A helical minibinder against a bacterial pyrophosphokinase

The starting design was a 76-residue minibinder, modelled with its second and third helices lying against the folate-pathway enzyme 2-amino-4-hydroxy-6-hydroxymethyldihydropteridine pyrophosphokinase from Gammaproteobacteria. All structures and binding outcomes described here were predicted by computer, and none was measured.

Target sequence: MQAFIGLGSNLDQPAQRLISALCALQRMPGLQLLHHSRLYRSAPIGPQDQPDYVNAVALVRFAGAAHDLLHTLQALELAGGRQRLRHWGERTLDLDILLIDDQCINTPDLQVPHPQMVNRAFVLQPLLEISPHALLPDGTPLGSFLEQVREQRLSPLEELDCDALIE

Starting binder: QREEERDRRFEELAERLIRELEEEGIEEAARYVRRMLEEWKRGEISREVLFFILELFAEALGDRELEEALEELPRQ

Structure prediction before any mutation:
């Protein structure tokens, strides 16, 4: 199956955390990273004393079930929230399943399409960067939602290569 | 029979990881790994997926001994 994965972080060195997450995705068994967007910086919604977020979207092919994908992403989130920074328990990485092919999934632990994706420029813009003709399962073009999020500011960051981090 | 022995060793390493996470005070991760271990025992997630999860946390804790023990087991 093919899936779009949303990535986000707003803690120390969030861009580097997203790149590490992309590298980790390439190592997942039964997963192939097909494409990823640039990184985007966005201002936090709500309290202005929060750090800016860095977001990206990845397109993957995964040989397992949707539930297996969910569990491996949850593990990456928890392992990435690490004691190396002396802040265990603080979530430093968000990984979301946005779309899985044309499937609709609505279980207590998984909702596909992600229920907020059409309301978030930091999802729509990077997703449409790598898949300009992407559709919701009902056939609605995701590009049709860009107007309703146009006031959410995004700034692209320089492209970073996952291989450059491995060196 | 060899499969049963491998599964028992795999479960032992998972339980060791869970205890280590609990001792470090990382309760959310410990509960998560225990839930994944129980799902694997019920056949609800694959050995390969649980193996990847155990490796992630072993690396994260810097537990070289656990990393090496996991490497000696088949992933499938």
């Amino acid at each position: 199956m093919q899936a779009f994965i949303g990535l986000g972080s707003n803690l120390d060195q969030p861009a580097q955390r997203l790149i590490s997450a992309l590298c980790a995705l390439q190592r997942m068994p039964g997963l192939q990273l097909l494409h990823h967007s640039r990184l985007y910086r966005s201002a936090p919604i709500g309290p202005q004393d929060q750090p800016d977020y860095v977001n990206a979207v990845a397109l993957v092919r995964f040989a397992g079930a949707a539930h297996d994908l969910l569990h491996t992403l949850q593990a990456l989130e928890l392992a990435g929230g690490r004691q190396r920074l002396r802040h265990w328990g603080e979530r430093t990485l968000d990984l979301d399943i946005l779309l899985i092919d044309d499937q609709c999934i609505n279980t207590p632990d998984l909702q596909v399409p992600h229920p907020q994706m059409v309301n978030r420029a930091f999802v729509l813009q990077p997703l449409l960067e790598i898949s300009p003709h992407a559709l919701l399962p009902d056939g609605t073009p995701l590009g049709s939602f860009l107007e309703q999020v146009r006031e959410q500011r995004l700034s692209p960051l320089e492209e970073l290569d996952c291989d450059a981090l491995i060196e | 029979q060899r499969e049963e022995e491998r599964d028992r060793r795999f479960e032992e390493l998972a339980e060791r990881l869970i205890r280590e996470l609990e001792e470090e005070g990382i309760e959310e991760a410990a509960r998560y790994v225990r839930r994944m271990l129980e799902e694997w025992k019920r056949g609800e997630i694959s050995r390969e997926v649980l193996f990847f999860i155990l490796e992630l946390f072993a690396e994260a804790l810097g537990d070289r001994e656990l990393e090496e023990a996991l490497e000696e087991l088949p992933r499938q």

From the binder's second helix, Glu28, Tyr32, Met36 and Glu39 followed a target helix from Leu78 to His71. From the third, Val49, Phe52, Ile53, Leu56 and Phe57 covered the target's Asp68, Thr72, Ala75, Leu76, Leu78 and Ala79. Binder Glu48 and Phe52 reached the target loop at Pro29, and binder Glu59 formed a salt bridge with target Arg27. Each step altered the incumbent, the best design so far.

The first step combined I26L, E28P, I45M and I53L, and the modelled interaction became weaker. Binder Glu28 had rested on target Leu78 and Ile53 on target Ala75, while the two loop isoleucines had made little or no contact. The variant could not be placed reliably. Proline may have disturbed the second helix, but its effect was not separated from the others.

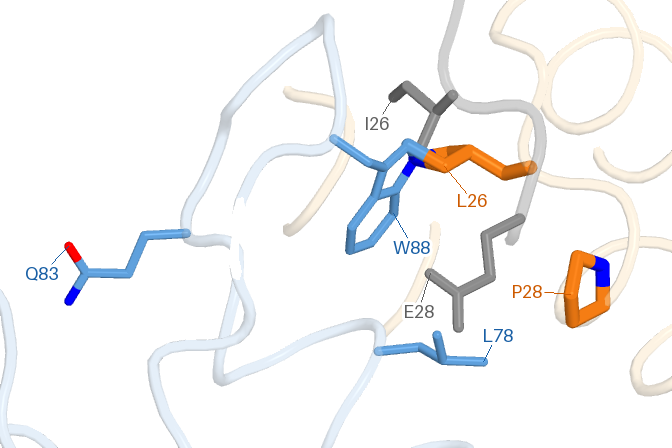
I26L and E28P near target Leu78, Gln83 and Trp88, with old side chains gray, new ones orange and target residues blue. Each close-up shows one of several predicted models, with close polar atoms joined by dashes; the text counts only contacts that most of the models share.

V49T with F52R left the modelled interface about as good as before. On the third helix, Thr49 added a hydrogen bond to target Asp68. Arg52 stayed against target Met28 and bonded to the backbone of Pro29, but gave up the phenyl ring's contact with Thr72. The binder shifted, and polar gains perhaps offset lost packing. The starting design was kept.

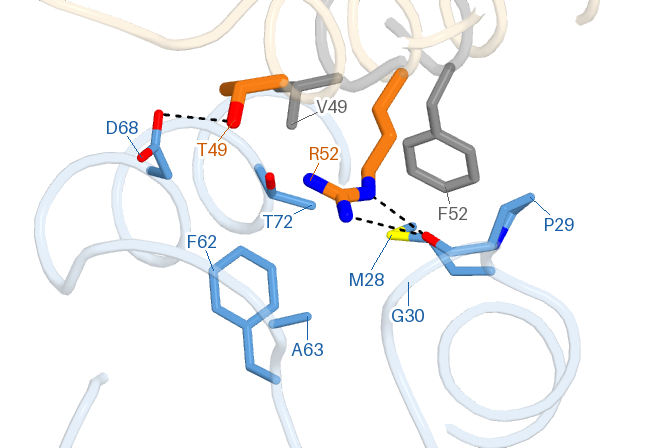
F52R and V49T beside target Met28, Pro29, Asp68 and Thr72.

With E28K, A29G, E39N and F57W, the modelled interface deteriorated sharply, leaving no dependable pose. The substitutions reversed a charge beside target Leu78, put flexible glycine in the second helix, shortened the hydrogen-bond partner of target His71 and enlarged the ring over target Ala75, Leu78 and Ala79. Any of these could have done harm.

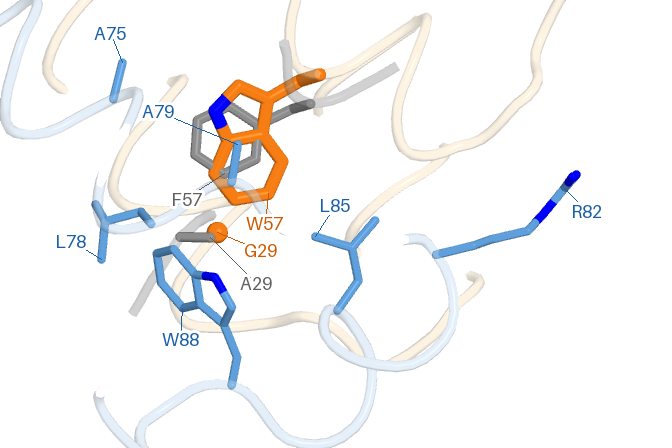
F57W and A29G with target Ala75, Leu78, Ala79 and Arg82.

The pair E39R and E48S weakened the modelled interaction. Binder Arg39 still hydrogen-bonded to target His71, whereas the short Ser48 only grazed target Pro29, which glutamate had leaned against. That loss may have mattered, although other contacts rearranged too, including a new salt bridge from binder Glu59 to target Arg82.

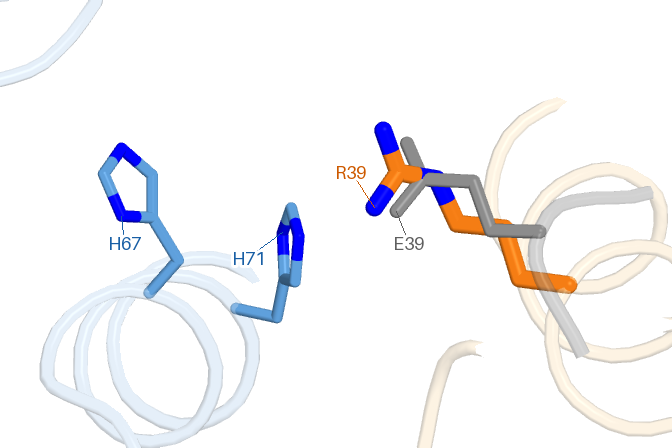
E39R beside target His67 and His71.

V49N alone also made the modelled interaction weaker. Binder Val49 had sat against target Asp68, and the asparagine variant had no trustworthy placement. Threonine had been tolerated here alongside F52R, so polarity alone was an unlikely explanation. The site may prefer the branching near the backbone that valine and threonine share.

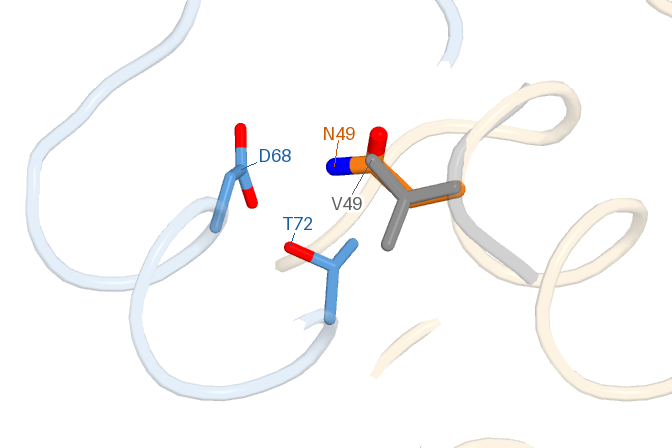
V49N laid onto the earlier design's pose, near target Asp68 and Thr72.

The modelled interface deteriorated greatly after F57H. Binder Phe57 had covered target Ala75, Leu78 and Ala79, a patch whose side chains offer no hydrogen-bond partners. The variant's position was uncertain, but the smaller, more polar imidazole was probably a poor match for this hydrocarbon surface.

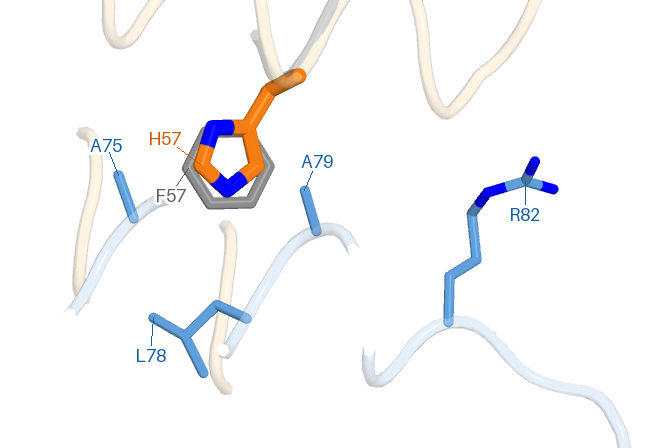
F57H with target Ala75, Leu78, Ala79 and Arg82.

Y32F made the modelled interaction much stronger, and the variant became the incumbent. Removing the hydroxyl cost this second-helix residue its hydrogen bond to the backbone of target His71, while the ring remained against target Gln74, Ala75 and Leu78. Binder Glu28 gained a salt bridge to target Arg91, and binder Ala60 lost a backbone bond to target Arg82. The hydroxyl may have cost more to strip of water than its bond repaid, or held the ring in a less favorable position.

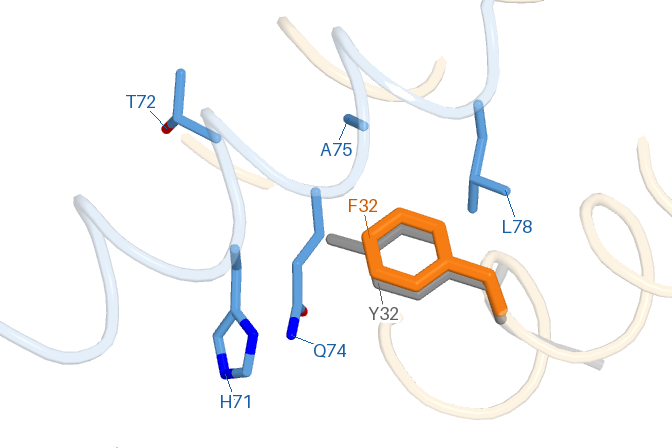
Y32F among target His71, Gln74, Ala75 and Leu78.

Introducing E28R and E39Y into this design caused a large deterioration in the modelled interface. Binder Arg28 still touched target Leu78 but paired with target Glu90 in place of Arg91. Binder Tyr39 lay against target His71 without the former hydrogen bond. A positive charge near target Arg91 may have been unfavorable despite the new salt bridge, though neither substitution was tested alone.

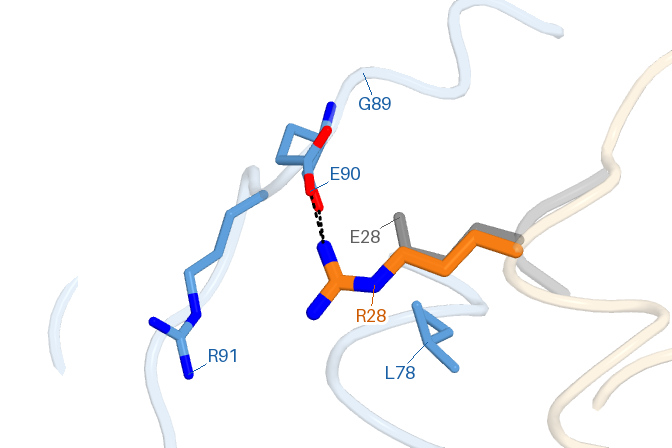
E28R near target Leu78, Glu90 and Arg91.

E24D and E28M together gave a weaker modelled interaction. Asp24, on the binder's first helix, just brushed target Arg86. Binder Met28 kept neither the contact with target Leu78 nor the salt bridge to Arg91, and a new contact between binder Leu61 and target Leu85 apparently did not compensate. This again suggested a use for glutamate at position 28.

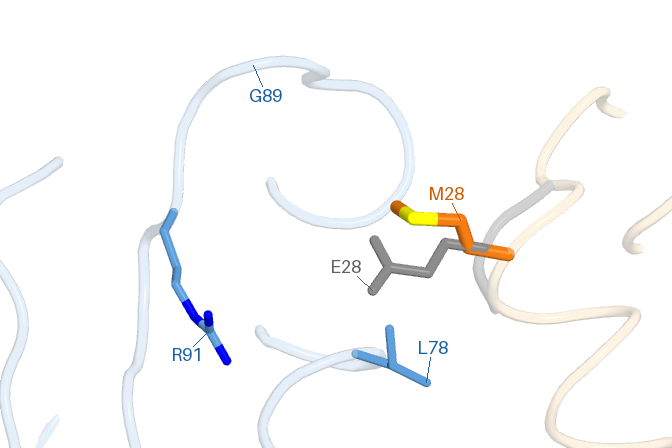
E28M near target Leu78, Gly89 and Arg91.

Next came V49I and L56I, which improved the modelled interface and were carried forward. Binder Val49 had by then been contacting target Met28 and Asp68, while Ile49 lay only lightly against Met28, Pro29 and Thr72. Binder Ile56 retained target Ala75 and Leu76 and also reached Arg82. Elsewhere, the binder's Phe32, Phe52 and Ala60 gained contacts with target His71, Pro29 and Ala79, respectively. The two reshaped aliphatic side chains may have seated the third helix better, but the credit could not be divided.

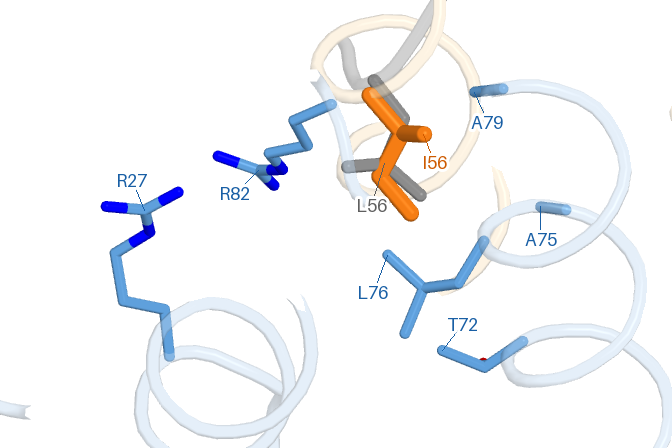
L56I among target Ala75, Leu76, Ala79 and Arg82.

R6I and I26E produced no appreciable change in the modelled interaction, and were not retained at this step. Position 6, on the binder's first helix, stayed clear of the target. In the following loop, position 26 exchanged a nonpolar contact with target Trp88 for a salt bridge to target Arg82, apparently an even trade.

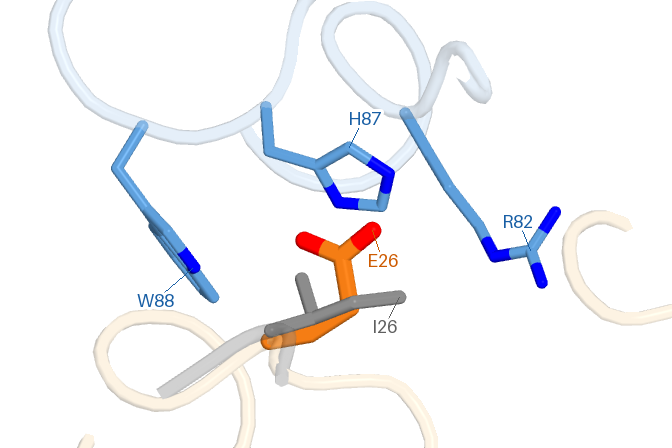
I26E near target Arg82, His87 and Trp88.

A29Y with F32W left the modelled interaction far weaker and the binder without a reliable pose. Binder Ala29 had only skimmed target Leu78, while Phe32 had fitted against His71, Gln74, Ala75 and Leu78. Both substitutions added bulk to the same face of the second helix, so crowding was a plausible cause.

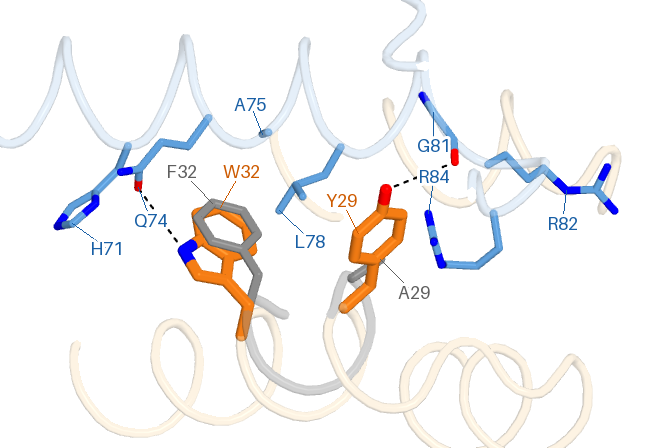
F32W and A29Y with target His71, Gln74, Ala75 and Leu78.

The modelled interface held roughly steady with I26V and R35K, and the incumbent stood. Binder Val26 no longer reached target Trp88, and Lys35 lost arginine's faint contact with target Gln74. Neither of these peripheral contacts seemed essential.

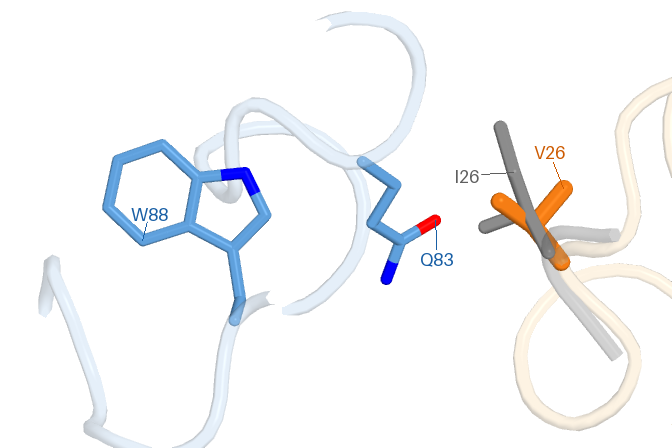
I26V near target Gln83 and Trp88.

Combining R6I, I26E, E39Y and S46A strengthened the modelled interaction, and all four passed into the new incumbent. Binder Ile6 again made no steady contact, while Glu26 now lay against target Trp88 and hydrogen-bonded to it. Binder Tyr39 traded a hydrogen bond for packing against target His71, which Ile45 also came to touch, and the loop residue Ala46 lightly met target Asp68. Since the first two substitutions had been neutral together, the gain may have come from the more hydrophobic surroundings of target His71, although Glu26 had also changed partners. The result further suggested that E28R had been the liability in its earlier pairing with E39Y.

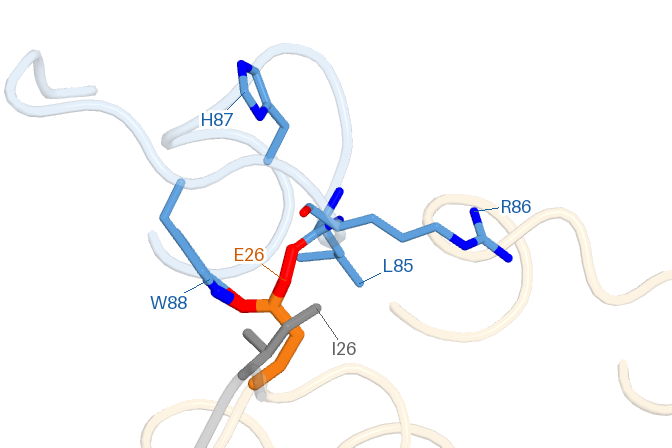
I26E beside target Leu85, Arg86, His87 and Trp88.

Y39R with I45M made little difference to the modelled interaction and was set aside. Both new binder side chains rested against target His71, as the old ones had. Arginine's long stem and flat end could presumably stand in for an aromatic ring, and methionine for isoleucine.

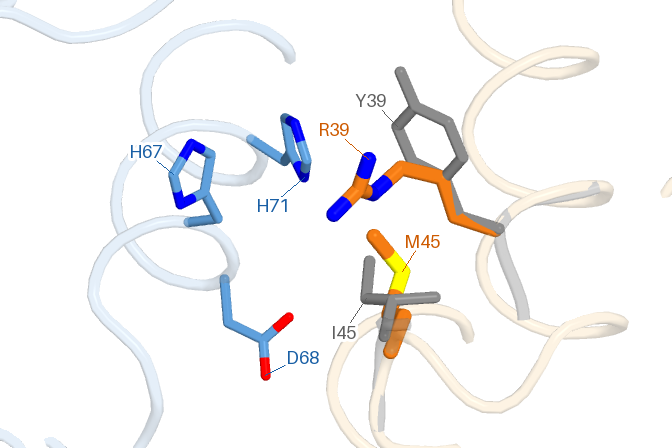
I45M and Y39R near target His67, Asp68 and His71.

After I45V, the modelled interface was essentially unchanged, so isoleucine stayed. The shorter loop residue made only glancing contact with target Asp68 and His71, suggesting that close packing from position 45 was dispensable.

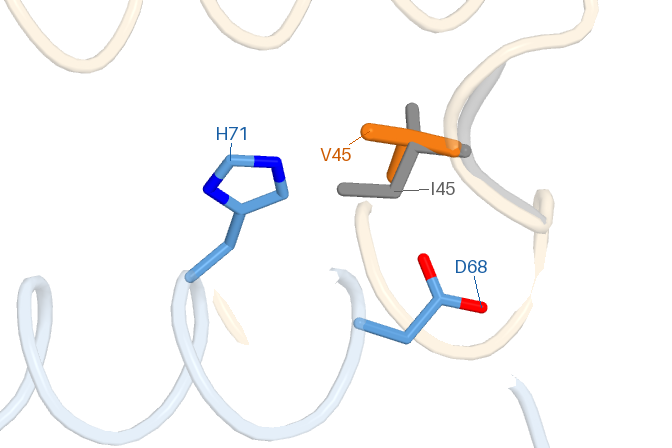
I45V beside target Asp68 and His71.

The best design overall carried R6I, I26E, Y32F, E39Y, S46A, V49I and L56I. Its interface was predicted with confidence, and its modelled interaction was much stronger than that of the starting design.

Final binder: QREEEIDRRFEELAERLIRELEEEGEEEAARFVRRMLEYWKRGEIAREILFFILEIFAEALGDRELEEALEELPRQ

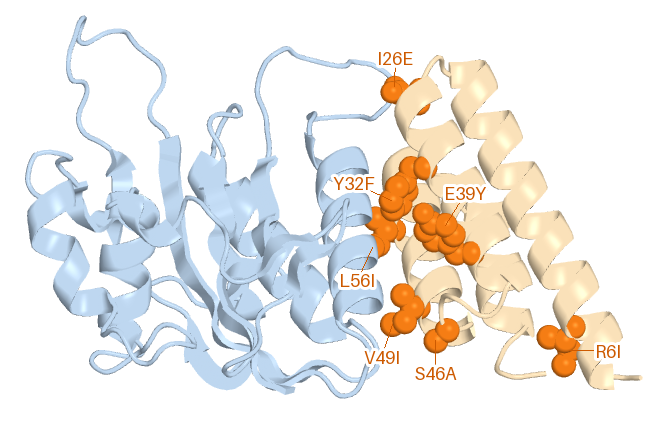
The whole final complex, with the target pale blue, the binder pale orange and side chains that differ from the start shown as orange spheres.

Taken together, the predictions favored a hydrophobic binder face over the target helix from His71 to Ala79. The clearest preferences were for phenylalanine at binder positions 32 and 57, flanking target Ala75 and Leu78. Isoleucines at 49, 53 and 56 and Phe52 completed this core, extending it toward target Phe62 and Pro29. Around it, the favored design kept Glu28 by target Leu78, Glu48 by Pro29 and Glu59 paired with Arg27, while binder Ala60 and Leu61 met target Leu85. Binder Met36 and Tyr39 covered target His71, and positions 26, 39 and 45 allowed some variety.

The predictions disfavored histidine at binder position 57 and asparagine at 49, and much preferred position 32 without a hydroxyl. On the less direct evidence of combined substitutions, they also argued against replacing Glu28, shortening Glu48 or enlarging the side chains at 29, 32 and 57. An added hydrogen bond or salt bridge was no assurance of stronger predicted binding, whereas well-fitted nonpolar contact accompanied each improvement.